Antibody Fv variants against the toxin HicA

An arginine on a helix of the toxin HicA stood out in the modelled site, where loops from both chains of an antibody Fv met it. The rest of the site comprised a neighbouring glutamate, two strand arginines and nearby loops. All structures and effects on binding described here were computed, and none was tested by experiment.

Target sequence: MGLKDLPVAVGDRHVAAFQRAGWEVARRSGSHVVLRRAGVQANLSVPCNGQEVKRPLLAKLIERAGLTPEEYCDYFRRR

Starting Fv: VH: QVQLQESGPGLVKPSQTLSLTCSFSGFSLTDEDYGAGWIRQPSGKGLEWLAYIREDGKTFYNPSLKSRLTISKDTSKNQVSLKITSVTAADTAVYFCARTDDDLRMYWGQGTLVTVSS VL: DIQMTQSTSSLSASVGDRVTITCRASQRIFTHLAWYQQKPGKAVKLLIYYAYKLESGVPSRFSGSGSGTDYTLTISSLQQEDFATYFCQQGLIIPLTFGQGTKLEIK

Backbone model:
Amino acid sequence: MGLKDLPVAVGDRHVAAFQRAGWEVARRSGSHVVLRRAGVQANLSVPCNGQEVKRPLLAKLIERAGLTPEEYCDYFRRR
Amino acid sequence: QVQLQESGPGLVKPSQTLSLTCSFSGFSLTDEDYGAGWIRQPSGKGLEWLAYIREDGKTFYNPSLKSRLTISKDTSKNQVSLKITSVTAADTAVYFCARTDDDLRMYWGQGTLVTVSS
Amino acid sequence: DIQMTQSTSSLSASVGDRVTITCRASQRIFTHLAWYQQKPGKAVKLLIYYAYKLESGVPSRFSGSGSGTDYTLTISSLQQEDFATYFCQQGLIIPLTFGQGTKLEIK
């Protein structure tokens, strides 16, 4: 799966996808939502400023979350 | 500037409890997105992560040692402590405290040698 | 638990050499990897985090690469002060685990 296959959406939809993957909102910092997961050292900082998250940044967040692009897309599509 | 200083007993007898303290300056243990913890290195051997305590007070332990470890913090003194119960010669090591941030960076103290010997 | 393996325990090199130190994880760690330098009597020093990112104040001759399970630290032109032990550390899942270390010695 390449970069062009990642979903384009506003940050709140990506936060919801990460929450389905087991991440929790730790706090809001300016226009960013900071996510945390038990047993994982890294935090995620998702821009939630009303604009769509660019694919290169999303790819970095997915990797930081320890997910493959395929796993992330599965979480993103769940509803 | 962040600085870490370990304090320990130097020598502990077998079966006793080993107590270590780490004092921090240049940052507060209440700061968001930071944790503090302990790593040890026996002489001539590899590094072993022991425990860390997150800024919200949640604790995490190496499962292989979990029953003997207690990590705690005193935010008013800006200190983190580790206790290891029922020590044996296998617990002889240099003990490091470390600060861990949300980018997985560890910043280490100088280490303090603890010897378990009769 | 994620095991970290540095297959080379000791490496001899000369000043000016290009040196490569490798690290393998027992499962994918998604670039959650740091490199540290350890010298006797000195604090352990962070070099590289997130597999690629150079820590502030670390000379640019140090670089990190890799993905999946295989990661590499490179020193492009070895200096006298670079003789030390280097170890990798995974930060994806607790317990945090370290490679056994690679001791870099002067030839």

Residues were numbered sequentially along each chain, not by an antibody scheme. Each trial was made from, and compared with, the best design so far, called the parent.

Trial 1 made light-chain p.His32Gln in CDR-L1, where the histidine lay against target Arg64, the helix arginine, and hydrogen-bonded to its backbone. After this mutation, the binder was predicted to bind far more loosely. No reliable binding position emerged. Glutamine can hydrogen-bond too, so the ring's fit may have been what was missing.

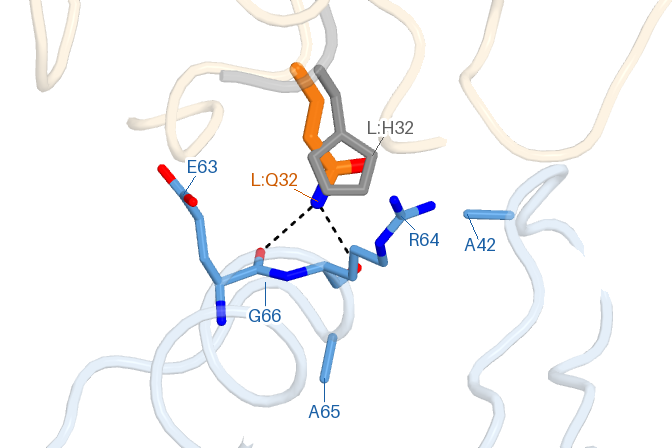
Light-chain p.His32Gln, with the old side chain in gray, the new in orange, and target Ala42 and Glu63 to Gly66 in blue. Dashes in these pictures mark polar contacts in a single prediction; the text goes by what most predictions agree on, which may be fewer bonds.

Trial 2 made light-chain p.Tyr50Asp in CDR-L2, replacing a tyrosine that rested on target Arg64 and hydrogen-bonded to it. When it was introduced, predicted binding became much looser. The complex could not be modelled with confidence, but a negative charge seemed a poor substitute for the ring's reach and surface.

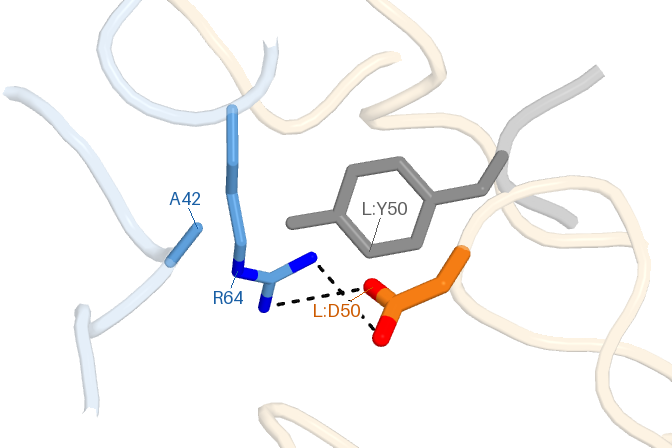
Light-chain p.Tyr50Asp beside target Ala42 and Arg64.

Trial 3 made heavy-chain p.Asp103Phe in CDR-H3, where the aspartate formed a salt bridge with target Arg64. Through this change, computed affinity fell sharply. The binder's placement became uncertain, plausibly because a bulky neutral ring had replaced the arginine's charge partner.

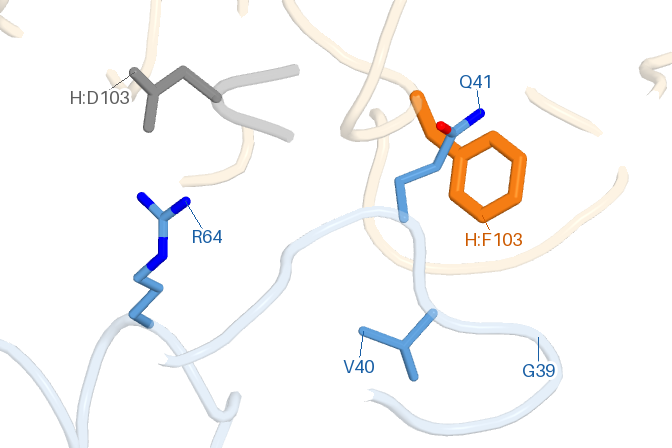
Heavy-chain p.Asp103Phe, overlaid on the parent's pose, with target Gly39, Val40, Gln41 and Arg64.

Trial 4 combined heavy-chain p.Gly35Leu/light-chain p.Thr31Lys. The CDR-H1 glycine had no lasting target contact, and the CDR-L1 threonine hydrogen-bonded to target Glu63. Taken together, the mutations appeared to favor binding strongly in the model, and this variant became the parent. The leucine packed against target Gln41, while the lysine lay along target Glu63 and formed a salt bridge with it. Heavy-chain Asp56 gained a salt bridge to target Arg36, and heavy-chain Tyr52 lost its packing against target Gln41. Filling space and pairing charges could both have helped, and their shares were not separable.

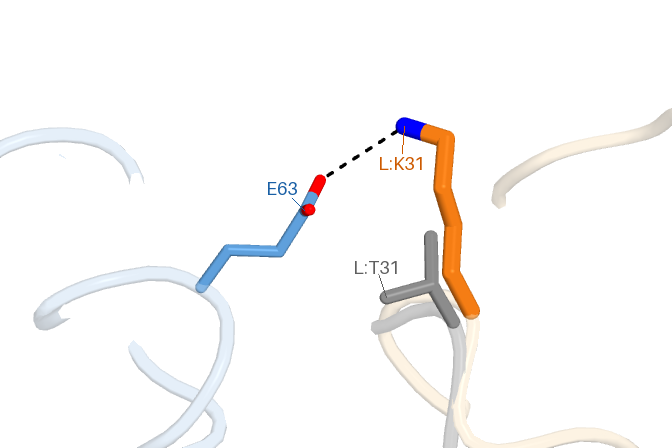
Light-chain p.Thr31Lys beside target Glu63.

Trial 5 combined heavy-chain p.Glu55Asp/light-chain p.Leu92Asn. The CDR-H2 glutamate formed a salt bridge with target Arg36, and the CDR-L3 leucine shared a backbone-to-backbone hydrogen bond with target Gln41. After both mutations, the binder was expected to bind more loosely. The aspartate kept the bridge, but the asparagine lost the backbone bond and only grazed target Gly39 and Val40. Heavy-chain Leu104 also came away from target Ala42, suggesting a poorer fit along that loop.

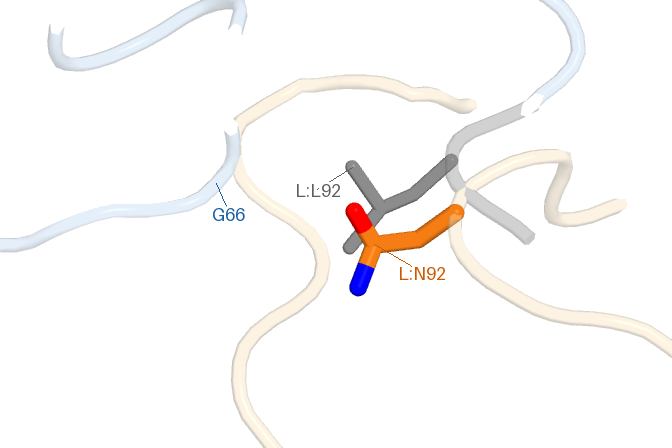
Light-chain p.Leu92Asn near target Gly66.

Trial 6 made light-chain p.His32Trp, at the histidine that leaned on target Arg64 and bonded to its backbone. With tryptophan introduced, the prediction was much looser binding. No dependable arrangement of the complex was found, and the double ring was perhaps too large for the space.

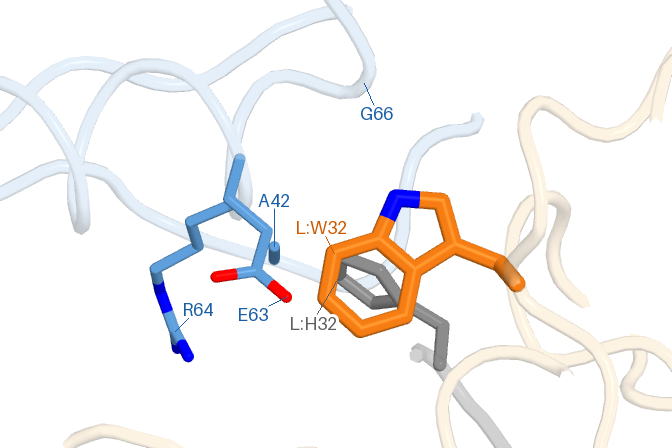
Light-chain p.His32Trp among target Ala42, Glu63, Arg64 and Gly66.

Trial 7 made heavy-chain p.Glu55Asp alone, shortening a salt-bridge partner of target Arg36. Through this mutation, predicted affinity rose, and the variant became the parent. The same bridge remained, so the contacts did not explain the gain, though a shorter side chain may lose less freedom on binding. The result pointed to light-chain p.Leu92Asn as the liability in trial 5.

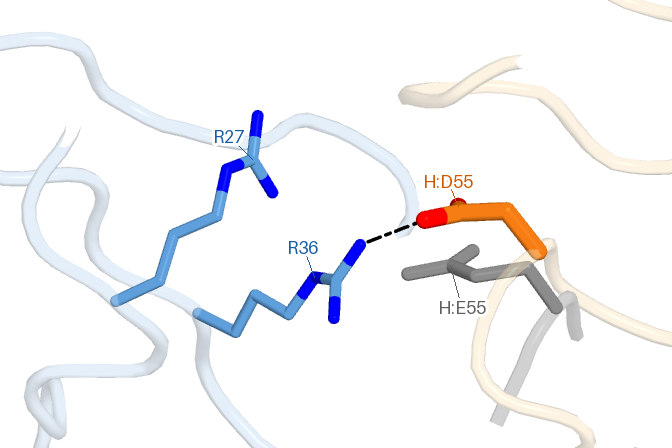
Heavy-chain p.Glu55Asp with target Arg27 and Arg36.

Trial 8 made light-chain p.Phe30Tyr in CDR-L1, where the ring covered target Glu63, Gly66, Leu67 and Thr68. Taken on its own, it appeared to disfavor modelled binding. Tyrosine kept these contacts except that with Thr68. The added hydroxyl may have shifted the ring or been costly to bury.

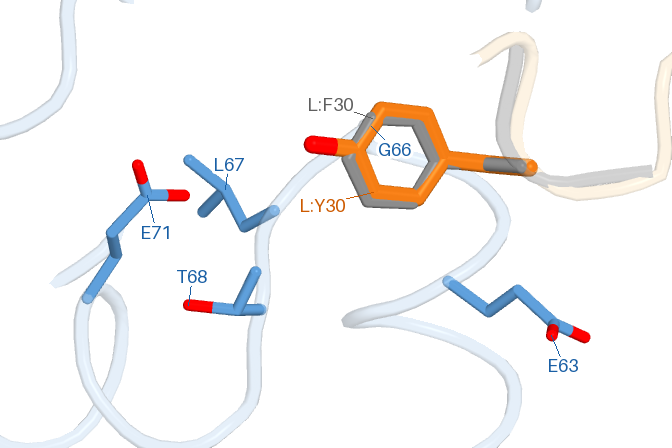
Light-chain p.Phe30Tyr with target Glu63, Gly66, Leu67, Thr68 and Glu71.

Trial 9 made heavy-chain p.Asp102Glu in CDR-H3. In this parent the aspartate held target Arg64 by a backbone hydrogen bond and a salt bridge. After the mutation, the binder was predicted to bind about as before, and the parent was kept. Glutamate retained only the backbone bond, suggesting that this particular bridge added little.

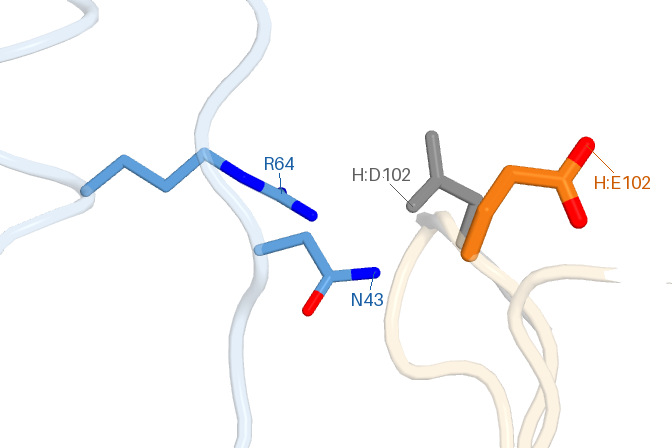
Heavy-chain p.Asp102Glu with target Asn43 and Arg64.

Trial 10 combined light-chain p.His32Tyr/p.Leu92Phe, at residues that bonded to the backbones of target Arg64 and Gln41, respectively. When both were introduced, computed binding was far looser. Those bonds survived, with the tyrosine packing against target Ala42 and Arg64 and the phenylalanine against target Val40 and Gly66. However, heavy-chain Asp102 lost its salt bridge, and light-chain Phe30 left target Leu67 and Thr68. The larger rings may have displaced their neighbours, though neither could be blamed alone.

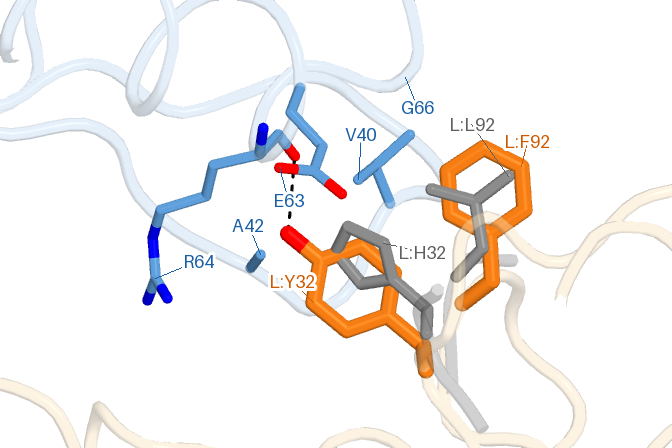
Light-chain p.His32Tyr/p.Leu92Phe among target Val40, Ala42, Glu63, Arg64 and Gly66.

Trial 11 made light-chain p.Arg28Gly in CDR-L1, where the arginine only brushed target Thr68 and Glu71. Through this change, predicted affinity held roughly steady, and the parent stayed. Glycine made no persistent contact, consistent with a peripheral position.

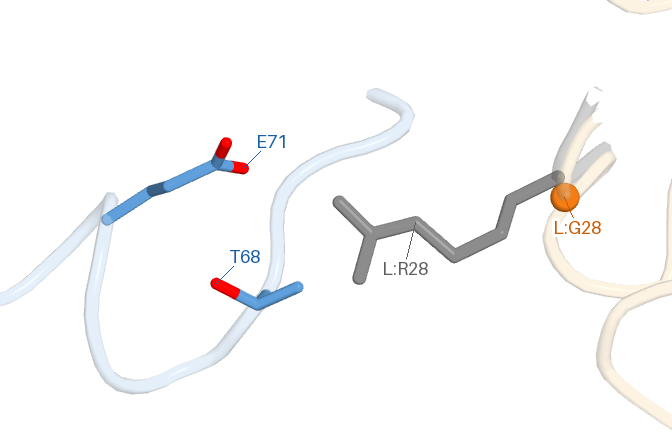
Light-chain p.Arg28Gly near target Thr68 and Glu71.

Trial 12 made light-chain p.Leu92Ser, at the leucine whose backbone paired with target Gln41. By itself, this mutation was predicted to disfavor binding strongly. Serine kept the backbone bond, yet heavy-chain Asp102 lost its bridge to target Arg64 and light-chain Phe30 lost target Thr68. The leucine side chain may therefore have braced the surrounding loops.

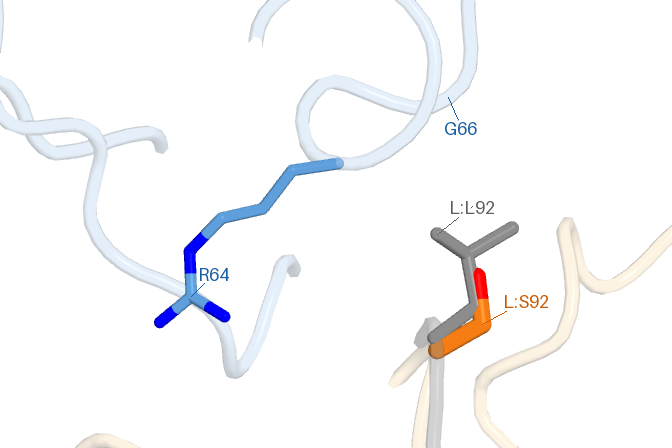
Light-chain p.Leu92Ser with target Arg64 and Gly66.

Trial 13 made light-chain p.Leu92Tyr at the same backbone partner of target Gln41. After this mutation, the binder was expected to bind much more loosely. Tyrosine preserved the bond and reached target Val40 and Gly66, and light-chain Ile93 also met target Val40, but light-chain Phe30 again lost target Thr68. With both smaller and larger replacements faring poorly, leucine's size and shape seemed to matter more than added contact.

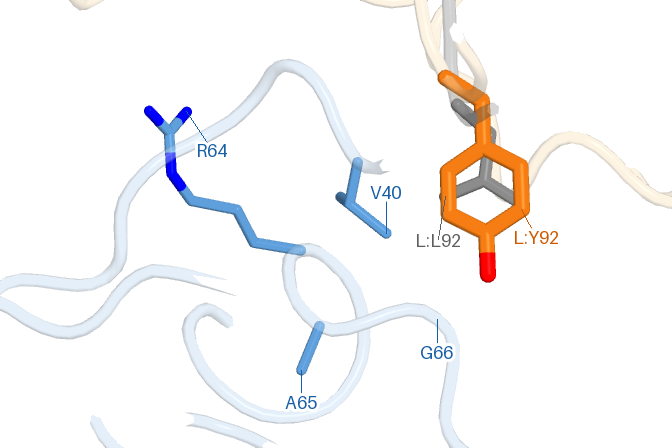
Light-chain p.Leu92Tyr with target Val40, Arg64, Ala65 and Gly66.

Trial 14 made heavy-chain p.Tyr52Glu in CDR-H2, where the tyrosine now only skimmed target Gln41. With glutamate introduced, modelled binding was about the same, and the parent was retained. The glutamate hydrogen-bonded to target Gln41 while light-chain Gly91 lost its backbone bond to that residue, possibly an even trade.

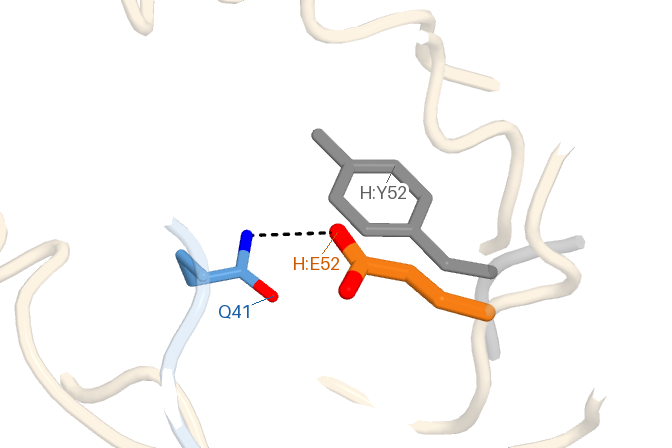
Heavy-chain p.Tyr52Glu beside target Gln41.

Trial 15 combined heavy-chain p.Arg54Glu/light-chain p.Leu92Phe. The CDR-H2 arginine lay against target Arg36 despite their like charges, and the leucine bonded to the backbone of target Gln41. Through these changes, computed affinity fell steeply. The glutamate formed a salt bridge with target Arg36, while the phenylalanine touched target Gly66 and lost the backbone bond. Heavy-chain Asp102 engaged target Asn43 and ceded its bridge with target Arg64 to heavy-chain Asp103. Light-chain Phe30 and His32 lost their packing against target Thr68 and Arg64, respectively. Disruption around the phenylalanine probably outweighed any benefit of the charge reversal, which was never tried alone.

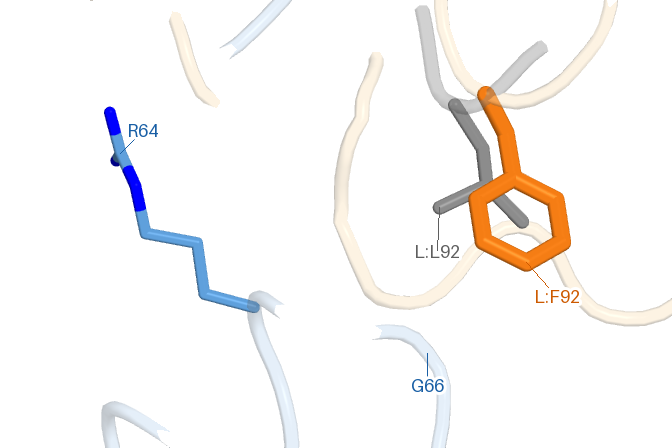
Light-chain p.Leu92Phe with target Arg64 and Gly66.

Trial 16 made light-chain p.Ile94Phe in CDR-L3, where the isoleucine sat against target Gly39 and shared a backbone hydrogen bond with it. Taken on its own, the mutation appeared to favor predicted binding, and it was carried forward. Phenylalanine kept those contacts and extended over target Val40 and Gln41. Light-chain Ile93 gained contact with target Gly39, while heavy-chain Leu104 left target Gln41. The broader ring probably covered this loop more fully.

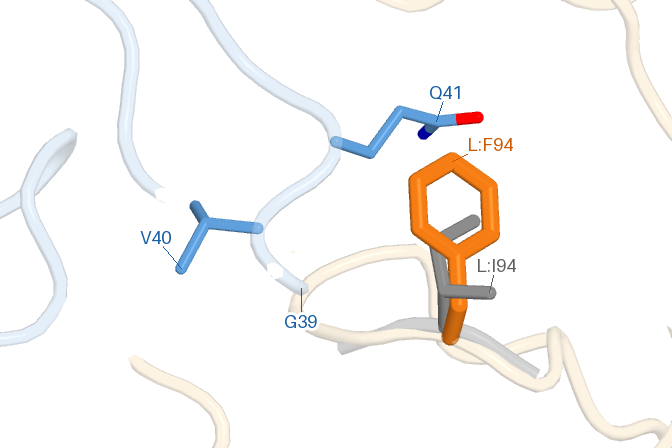
Light-chain p.Ile94Phe with target Gly39, Val40 and Gln41.

The best design overall carried heavy-chain p.Gly35Leu/p.Glu55Asp and light-chain p.Thr31Lys/p.Ile94Phe. Its interface was modelled with confidence, and it was predicted to bind far better than the starting Fv.

Final Fv: VH: QVQLQESGPGLVKPSQTLSLTCSFSGFSLTDEDYLAGWIRQPSGKGLEWLAYIRDDGKTFYNPSLKSRLTISKDTSKNQVSLKITSVTAADTAVYFCARTDDDLRMYWGQGTLVTVSS VL: DIQMTQSTSSLSASVGDRVTITCRASQRIFKHLAWYQQKPGKAVKLLIYYAYKLESGVPSRFSGSGSGTDYTLTISSLQQEDFATYFCQQGLIFPLTFGQGTKLEIK

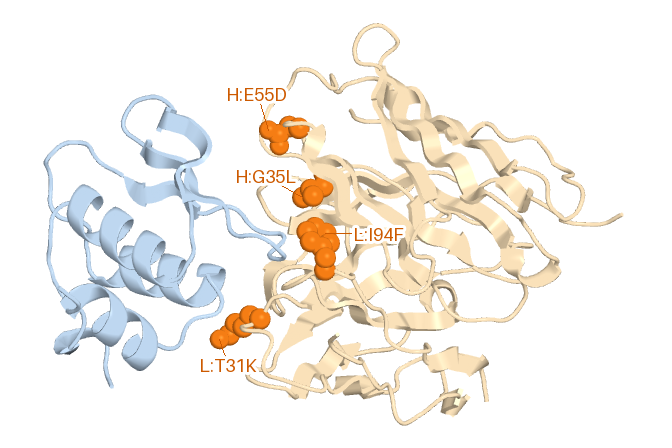
The whole final complex, with HicA in pale blue, the Fv in pale orange and the side chains that differ from the start as orange spheres.

Against HicA, the predictions favored flanking target Glu63 and Arg64 with the rings of light-chain His32 and Tyr50, with acidic residues at heavy-chain 102 and 103. In the final model that tyrosine contacted target Glu63, and heavy-chain Asp102 supplied the bridge to target Arg64. Target Arg27 and Arg36 were met by acidic heavy-chain Glu32, Asp33, Asp55 and Asp56, with aspartate preferred to glutamate at position 55.

Along target Gly39 to Ala42, the predictions favored backbone hydrogen bonds from CDR-L3 and hydrophobic cover from light-chain Phe94 and Leu96 and heavy-chain Leu104. Heavy-chain Leu35 on target Gln41 and light-chain Lys31 on target Glu63 were supported as a pair, and light-chain Phe30 suited target Gly66 to Thr68 better than tyrosine did. The models argued against replacing light-chain His32 or Leu92, or removing the ring at light-chain 50 or the acid at heavy-chain 103. They also disfavored added bulk at light-chain 92, which gained contacts at its neighbours' expense.